Mutations in an antibody Fv designed against the bacterial DNA damage-inducible protein YebG

Target sequence: MAVEVKYVVVRNGEEKMTFASKKEADAYDKMLDLADNLGEWLQQAPLALDEEQRDTLSFFLAEHKEMLTHILRGGAPQQADAKAAKPKGEKKAAAKAEGASEKQAA

Starting Fv, numbered sequentially along each chain: VH: EVKLVESGGGLVKPGGSLKLSCAASGFLLKFNNMSWIRQTPEKRLEWVATIYAYNGNTYYPDSVKGRFTISKDNARNTLYLQMSSLRSGDTALYYCTRRYIRRSEDVVWGQGTTVTVSS VL: DVLMTQTPLSLPVSLGDQASISCRSSQSLLNSNGVSQLEWYLQKPGQSPKLLIYKASERLSGVPDRFSGSGSGTDFTLKISRVEAEDLGVYYCFQRSISSNTFGSGTKLEIK

The predicted pose of the binder on its target:
């Protein structure tokens, strides 16, 4: 037990998400920047994507930028990716749930 | 079209358990913050649980902490609420909601599923 | 806990009247960036709640400009400049943060 430090990503004046480490918060913030840039660029694609579809694609590319970079350098997509495994953005431990309380809700 | 459909409500005795489901279509749970909100017979709205996209953090009010667990299955695009140690005060219409992580004002509510806790 | 006090609980009006609904929080809703995360919802009979105003004063796209939100910190107001029949229902204010969310008790806007 001790002081718990949380890092909050804020965008457009809105608190978006809390992280246990600055590294995780910075990674998320950079991923959002990349998704924004990809979304803007994808407007030039000759595809009839609605806004939600374009946003989803931009997030997918941004979240998987290492794989995208690997492919751009001529690599093949890795099929053993489930082993590396837990998607970092979806990493979830039940332990996080224990931190929630009515005061955090109310 | 974006849609949320809740199910799994019903009549249950005090101390009982129930698991609610919320099937999402037209969007991916992975990119949305998901919540359960209930409306009591007196028409009060009460937040019950939230699970965040990306890191999966969960939050609950004290009134349900330790009794309710929010979870999701991204592959099935389905949100869950596991409820246990149910009390008469948990009687409500339970709504599933989503907020898009890029635009938090982009909010969708389902139609709700009714939970009645009664002897 | 953040308590949200909404007044009045019932607001009878004639069509065309101005309506004003107050919401007060037990503590400041300003986040570290000076933004009040306060929302206003309308629930019409038989429907789920629908968002009208976010960040205290920002009108959601498609919401008529006769709806306006104001206030900051602890005191907030929703104003309807000319009530129409489609505006009738129950209005809720809602504070939200990453870990804590609270609705007001509701204000029923009804004819008369």
């Amino acid at each position: 037990m001790a002081v718990e430090v949380k890092y909050v990503v804020v965008r457009n004046g809105e608190e978006k998400m809390t992280f246990a480490s600055k590294k995780e918060a910075d990674a998320y913030d950079k991923m959002l920047d990349l998704a924004d840039n990809l979304g803007e660029w994808l407007q030039q694609a000759p595809l009839a994507l609605d806004e939600e579809q374009r946003d989803t694609l931009s997030f997918f590319l941004a979240e998987h930028k290492e794989m995208l970079t690997h492919i751009l350098r001529g690599g093949a997509p890795q099929q053993a990716d489930a082993k590396a495994a837990k998607p970092k953005g979806e990493k979830k431990a039940a332990a996080k749930a224990e931190g929630a309380s009515e005061k955090q809700a109310a | 079209e974006v849609k949320l459909v809740e199910s799994g409500g019903g009549l249950v005795k005090p101390g009982g358990s129930l698991k609610l489901s919320c099937a999402a279509s037209g969007f991916l749970l992975k990119f949305n913050n998901m919540s359960w909100i209930r409306q009591t017979p007196e028409k009060r709205l009460e937040w019950v649980a939230t699970i965040y996209a990306y890191n999966g953090n969960t939050y609950y009010p004290d009134s349900v902490k330790g009794r309710f667990t929010i979870s999701k299955d991204n592959a099935r695009n389905t949100l869950y609420l596991q409820m246990s140690s149910l009390r008469s005060g948990d009687t409500a219409l339970y709504y599933c909601t989503r907020r898009y992580i890029r635009r938090s004002e982009d909010v969708v509510w389902g139609q709700g599923t009714t939970v009645t806790v009664s002897s | 806990d953040v308590l949200m006090t909404q007044t009045p609980l019932s607001l009878p009006v004639s069509l065309g009247d101005q309506a004003s609904i107050s919401c007060r929080s037990s503590q400041s809703l300003l986040n570290s960036n000076g933004v009040s995360q306060l929302e206003w919802y309308l629930q019409k009979p038989g429907q789920s709640p629908k968002l009208l105003i976010y960040k205290a004063s920002e009108r959601l796209s498609g919401v008529p400009d006769r709806f306006s939100g104001s206030g900051s910190g602890t005191d907030f107001t929703l104003k309807i400049s000319r009530v129409e029949a489609e505006d009738l229902g129950v209005y809720y204010c809602f504070q939200r943060s990453i870990s804590s969310n609270t609705f007001g008790s509701g204000t029923k806007l009804e004819i008369k």

All structures and effects here are computational, with each outcome decided by prediction rather than by an assay.

Mutant 1. Heavy-chain Tyr54Arg was made in the starting design, which served as the first reference (the best design at any given point). In CDR-H2, Tyr54 packed against target Met17, Phe19, Tyr28, Met31 and Gly89, and shared a backbone hydrogen bond with Glu90. When the mutation was modeled, the complex was strongly destabilized. No reliable pose emerged, so the new contacts were unknown. A charged, flexible side chain was probably a poor substitute for a ring among methionines and aromatics.

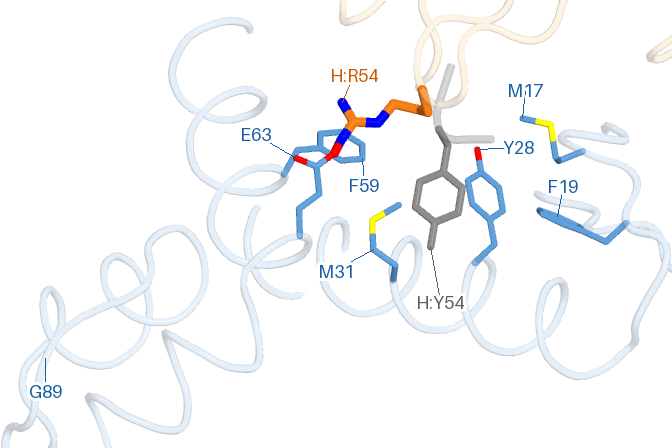
Heavy-chain Tyr54Arg, with the old side chain in gray, the new one in orange, and target residues including Met17, Phe19, Tyr28 and Met31 in blue. Throughout, dashed lines are the polar contacts of just the one model drawn; the description keeps to bonds found in a majority of the models.

Mutant 2. Heavy-chain Arg102Tyr replaced a CDR-H3 residue that formed salt bridges with target Asp36 and Asp55, hydrogen-bonded to Ser58 and packed on Phe59. In the reference, it seemed inconsequential for predicted binding and was not kept. Tyr102 lay against target Asp55 in a shifted pose, where heavy-chain Tyr100 reached target Glu52 and heavy-chain Ile101 left target Phe59. The salt bridges apparently contributed less than their appearance suggested.

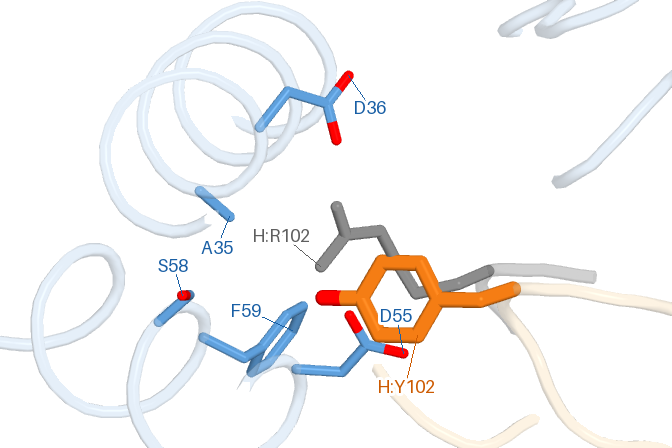
Heavy-chain Arg102Tyr beside target Asp36, Asp55, Ser58 and Phe59.

Mutant 3. Heavy-chain Gly26Val added a side chain at a CDR-H1 position that only grazed target Glu52. In silico, affinity was essentially unaltered, and the reference stood. Val26 was just as peripheral, although the pose moved. Heavy-chain Tyr59 gained a hydrogen bond to target Thr18, and light-chain Ser32 and Ile98 picked up target Glu15 and Lys16, respectively, while heavy-chain Arg102 lost target Ser58. The position probably lay too near the rim to matter.

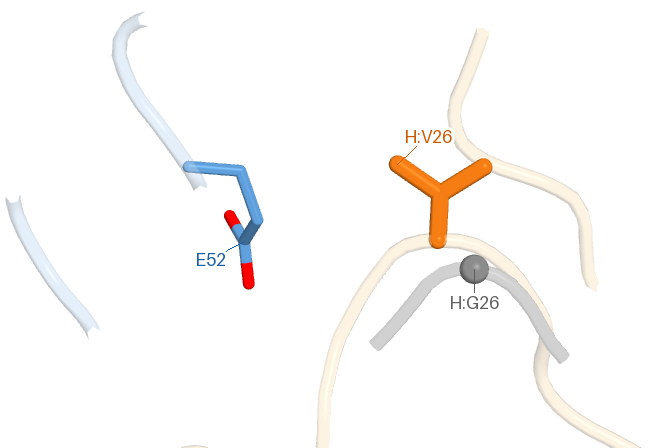
Heavy-chain Gly26Val near target Glu52.

Mutant 4. Heavy-chain Tyr54Ser put a small polar residue in place of the ring lying on target Met17, Phe19, Tyr28 and Met31. The mutation impaired predicted binding, though less severely than arginine had, and was dropped. Again the complex could not be modeled with confidence. Serine brought no charge, so losing the ring's nonpolar surface was probably costly in itself.

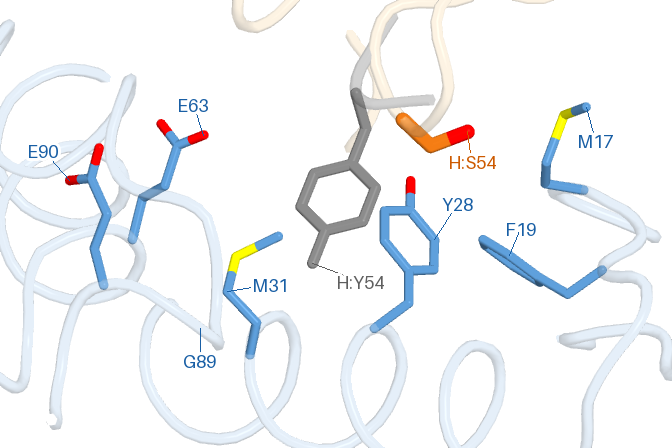
Heavy-chain Tyr54Ser with target Met17, Phe19, Tyr28 and Met31.

Mutant 5. Heavy-chain Arg102Met kept a long side chain but removed the charge that paired with target Asp36 and Asp55. The modeled complex was about as stable as the reference, which was retained. The pose shifted, and Met102 merely brushed target Lys16, Leu32, Asp36 and Asp55. With both tyrosine and methionine tolerated, this position appeared not to need a positive charge.

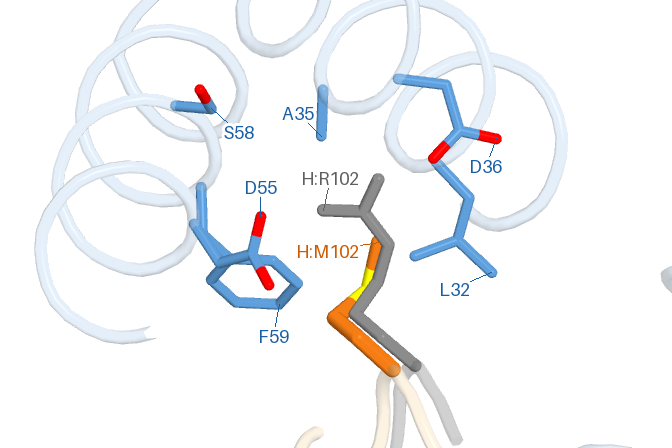
Heavy-chain Arg102Met among target Leu32, Asp36, Asp55, Ser58 and Phe59.

Mutant 6. Heavy-chain Phe31Tyr and light-chain Val35Ile were made together. Phe31, in CDR-H1, packed on target Thr56 and Phe59, and Val35, in CDR-L1, rested on target Gly13 in a loop. The pair appeared favorable to predicted binding, and this mutant became the reference. Tyr31 kept the packing and added a hydrogen bond to target Glu63, while Ile35 stayed on Gly13. As the pose adjusted, light-chain Asn31 stopped packing on target Glu15. The new hydroxyl or the larger aliphatic group could have helped, but this mutant could not separate them.

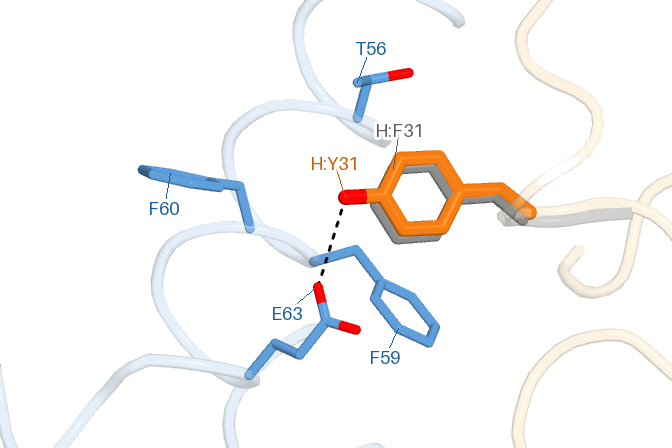
Heavy-chain Phe31Tyr beside target Thr56, Phe59, Phe60 and Glu63.

Mutant 7. Light-chain Ile98Lys changed a CDR-L3 residue that lay along the target strand from Glu15 through Lys16 and Met17 to Thr18. In silico, affinity fell sharply, and the mutation was discarded. There was no dependable pose to inspect. A positive charge close to target Lys16 may have been unwelcome, despite the neighboring Glu15.

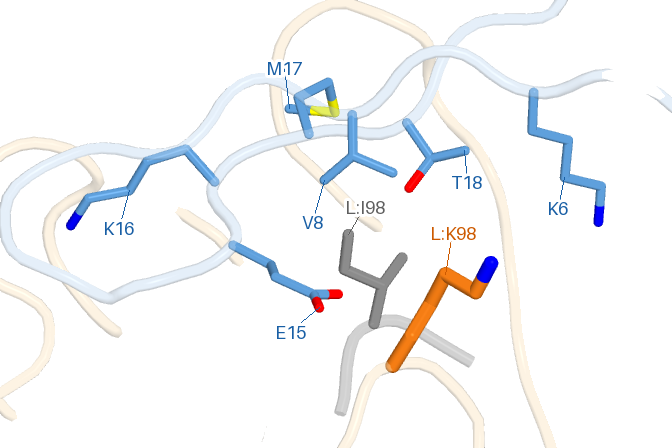
Light-chain Ile98Lys with target Lys6, Val8, Glu15, Lys16, Met17 and Thr18.

Mutant 8. Heavy-chain Tyr31Lys replaced the ring that packed on target Thr56 and Phe59 and hydrogen-bonded to Glu63. The mutation greatly weakened predicted binding and was not carried forward. The model gave no trustworthy arrangement of the chains. Lysine could in principle have paired with Glu63, but the helix surface around Phe59 probably needed an aromatic partner more than a countercharge.

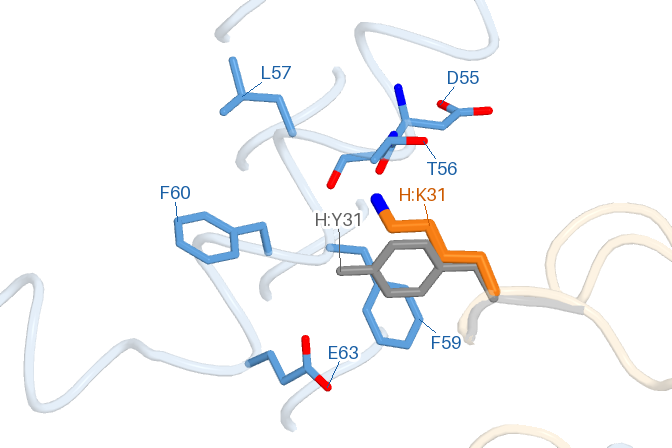
Heavy-chain Tyr31Lys, laid onto the earlier design's pose, with target Thr56, Phe59, Phe60 and Glu63.

Mutant 9. Heavy-chain Asn55Tyr was combined with light-chain Ile98His. Asn55, in CDR-H2, packed on target Met17 and Phe19 and hydrogen-bonded to the Thr18 backbone, while Ile98 covered target Glu15 to Thr18. When the pair was modeled, the complex was heavily destabilized, so the reference was unchanged. No convincing pose was found. Both mutations put rings against the same strand and may have crowded it, but neither could be blamed individually.

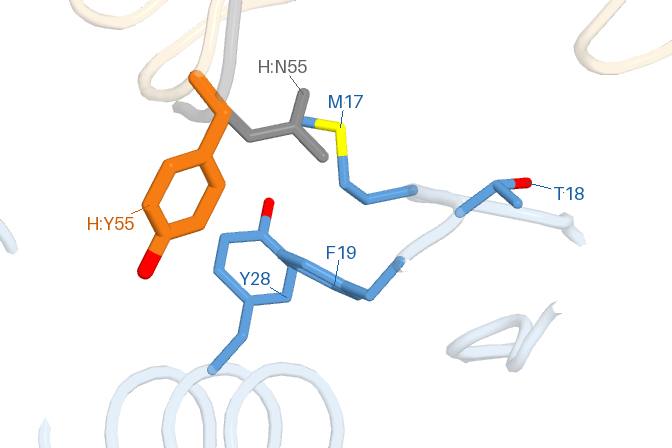
Heavy-chain Asn55Tyr with target Met17, Thr18, Phe19 and Tyr28.

Mutant 10. Heavy-chain Asn55Arg exchanged the compact amide bonded to the target Thr18 backbone for a long, charged side chain. It seemed highly unfavorable to predicted binding and was set aside. Arg55 still packed on target Met17 and Phe19 but lacked the hydrogen bond. Elsewhere, light-chain Asn31 regained target Glu15 and heavy-chain Arg102 lost target Ser58. A small polar residue probably fitted this strand better than a bulky one, consistent with mutant 9.

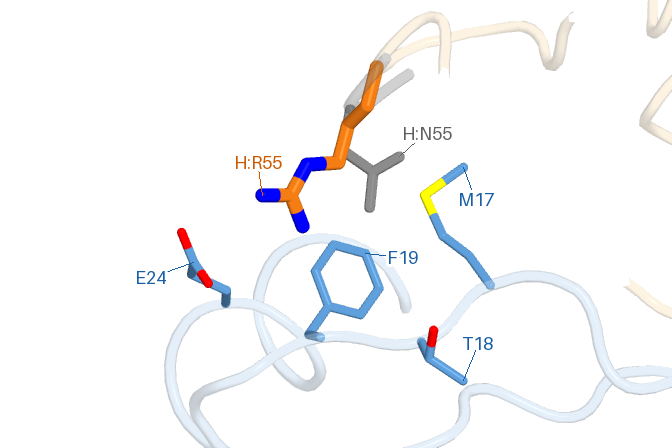
Heavy-chain Asn55Arg beside target Met17, Thr18, Phe19 and Glu24.

Mutant 11. Heavy-chain Leu29Ile altered a CDR-H1 residue with no consistent target contact. In silico, affinity rose, and the mutant became the reference. Ile29 made no steady contact either, but light-chain Ser32 gained backbone and side-chain hydrogen bonds with target Glu15. The branched side chain may have settled CDR-H1 differently, although the contacts did not directly explain the gain.

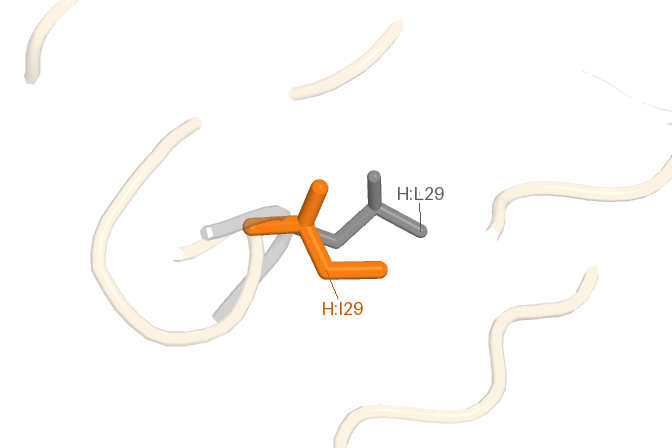
Heavy-chain Leu29Ile, with no target residue close enough to be drawn.

Mutant 12. Heavy-chain Tyr52Ser and Tyr54Lys were introduced together in CDR-H2. Both tyrosines packed on target Met17, and Tyr54 also reached Phe19, Tyr28 and Met31. The combination severely impaired predicted binding and was rejected. Ser52 had no lasting contact, and Lys54 held only Met17. In the shifted pose, heavy-chain Leu28, Lys30 and Asn55 lost target Thr56, Glu63 and Met17, respectively. New contacts from heavy-chain Tyr100 to target Thr56 and from light-chain Asn33 to target Val10 evidently did not compensate. The result fitted a need for a ring at position 54, though the share due to Tyr52Ser was unknown.

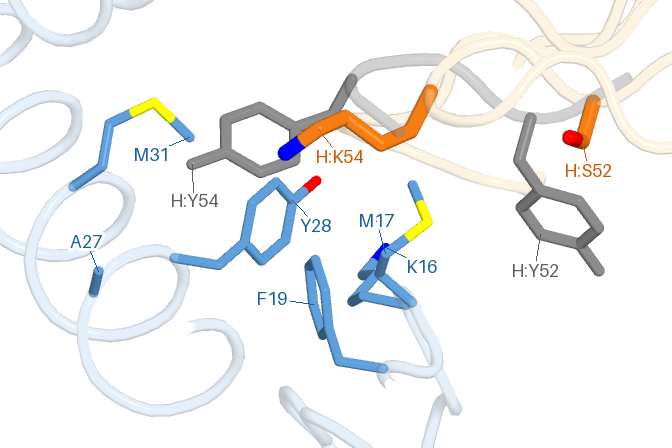
Heavy-chain Tyr52Ser and Tyr54Lys with target Met17, Phe19, Tyr28 and Met31.

Mutant 13. Heavy-chain Tyr31Phe removed the hydroxyl bonded to target Glu63 from the ring that lay on Thr56 and Phe59. The modeled complex was largely unaffected, and the reference kept Tyr31. Phe31 preserved the packing. Light-chain Ser32 lost its bonds to target Glu15, while heavy-chain Asp106 no longer sat close to the like-charged target Glu52. The ring thus seemed to matter more than the hydroxyl. This hinted that light-chain Val35Ile had contributed in mutant 6, although it was never tested alone.

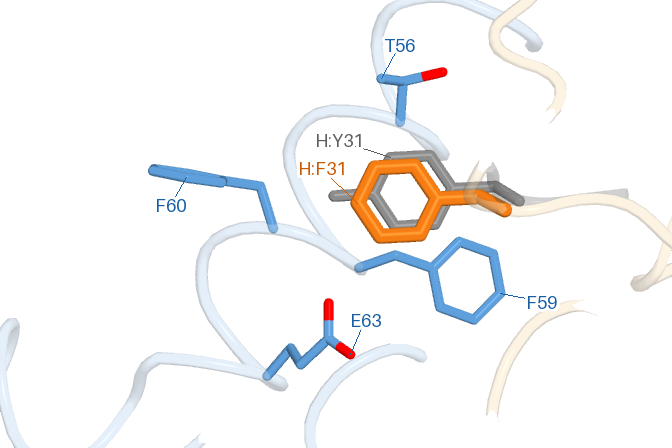
Heavy-chain Tyr31Phe, with the old binder laid onto the new pose, beside target Thr56, Phe59, Phe60 and Glu63.

Mutant 14. Heavy-chain Ser104Gly removed a CDR-H3 side chain that hydrogen-bonded to target Glu14. It appeared to make little difference to predicted binding and was not adopted. Gly104 hardly reached Glu14, and heavy-chain Tyr31 gained packing on target Phe60. The hydrogen bond was probably dispensable, perhaps because light-chain Arg96 also engaged Glu14.

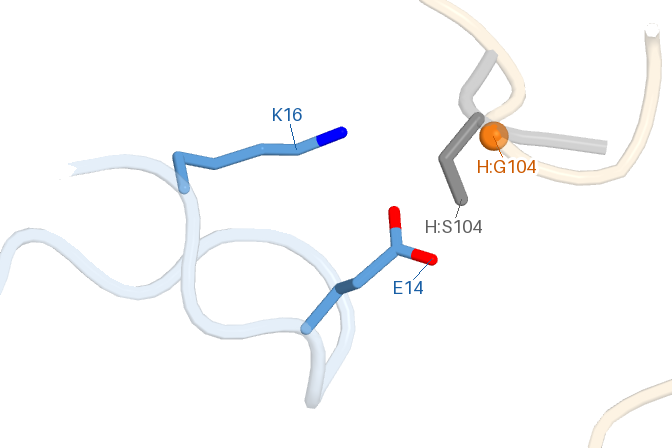
Heavy-chain Ser104Gly near target Glu14 and Lys16.

Mutant 15. Heavy-chain Tyr100Arg replaced a CDR-H3 ring that hydrogen-bonded to target Asp55 and packed on Asp55 and Phe59. In silico, affinity increased, and this mutant became the reference. Arg100 formed salt bridges with target Glu51 and Asp55. Heavy-chain Tyr31 also reached target Phe60, while light-chain Ser32 let go of target Glu15. Arginine likely suited this site because Glu51 and Asp55, a helical turn apart, presented an acidic surface that one side chain could span.

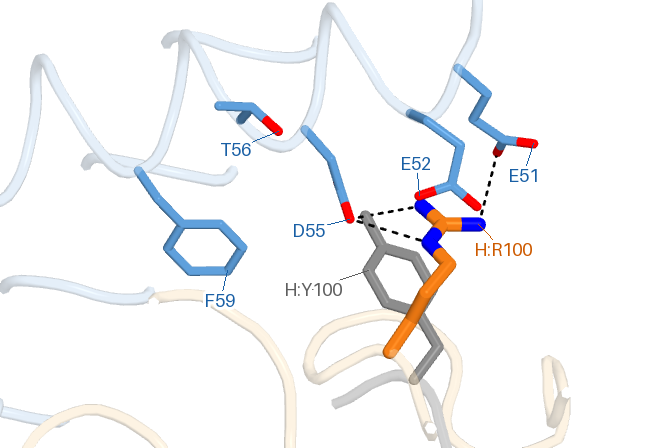
Heavy-chain Tyr100Arg with target Glu51, Glu52, Asp55, Thr56 and Phe59.

Mutant 16. Light-chain Ile98Glu placed an acid where isoleucine had packed along target Glu15 to Thr18. The mutation did not appreciably move predicted binding, and Ile98 stayed. Glu98 packed on target Met17 and Thr18 and hydrogen-bonded to the backbone and side chain of Thr18. Light-chain Asn31 and Gln37 gained contacts with target Glu15 and Glu14, respectively. However, heavy-chain Asn55 and Asn57 lost their bonds to the Thr18 backbone, and Asn55 left target Phe19. These gains and losses may have canceled. Since glutamate was tolerated, the trouble with lysine was probably its positive charge rather than polarity as such.

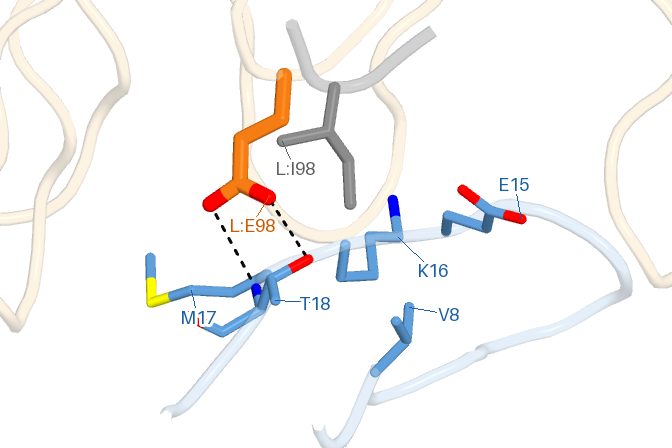
Light-chain Ile98Glu with target Val8, Glu15, Lys16, Met17 and Thr18.

The best design overall was mutant 15, which carried heavy-chain Leu29Ile, Phe31Tyr and Tyr100Arg and light-chain Val35Ile. Its interface was confidently modeled, and it was predicted to bind far better than the starting design.

Final Fv: VH: EVKLVESGGGLVKPGGSLKLSCAASGFLIKYNNMSWIRQTPEKRLEWVATIYAYNGNTYYPDSVKGRFTISKDNARNTLYLQMSSLRSGDTALYYCTRRRIRRSEDVVWGQGTTVTVSS VL: DVLMTQTPLSLPVSLGDQASISCRSSQSLLNSNGISQLEWYLQKPGQSPKLLIYKASERLSGVPDRFSGSGSGTDFTLKISRVEAEDLGVYYCFQRSISSNTFGSGTKLEIK

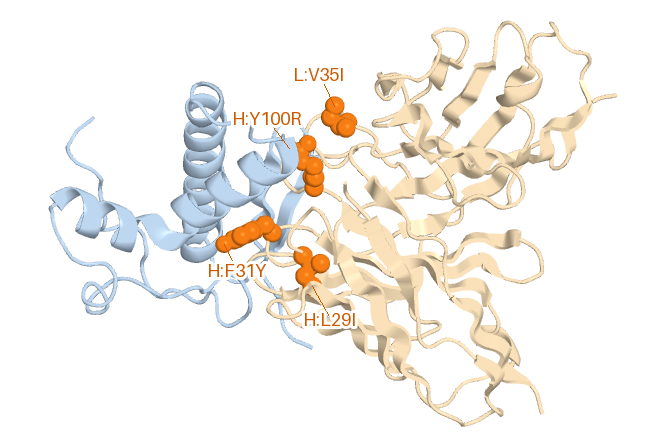
The whole final complex, with the target in pale blue, the binder in pale orange and the side chains that differ from the start as orange spheres.

The predictions favored aromatic rings on the target's nonpolar patches: tyrosine at heavy-chain 54 against target Met17, Phe19, Tyr28 and Met31, and tyrosine or phenylalanine at heavy-chain 31 against target Thr56 and Phe59. Along the target strand from Glu15 to Phe19, they favored a compact asparagine at heavy-chain 55 and either isoleucine or glutamate at light-chain 98. Isoleucine was preferred to leucine at heavy-chain 29, apparently for indirect reasons.

Positive charge was favored at heavy-chain 100, facing target Glu51 and Asp55. In the final model, heavy-chain Arg98, Arg102 and Arg103 also met target acids, although Arg102 had been replaceable, as had heavy-chain Gly26 and Ser104. The changes to avoid, according to the predictions, were loss of the ring at heavy-chain 31 or 54, bulky replacements at heavy-chain 55, and basic side chains at any of those positions or at light-chain 98.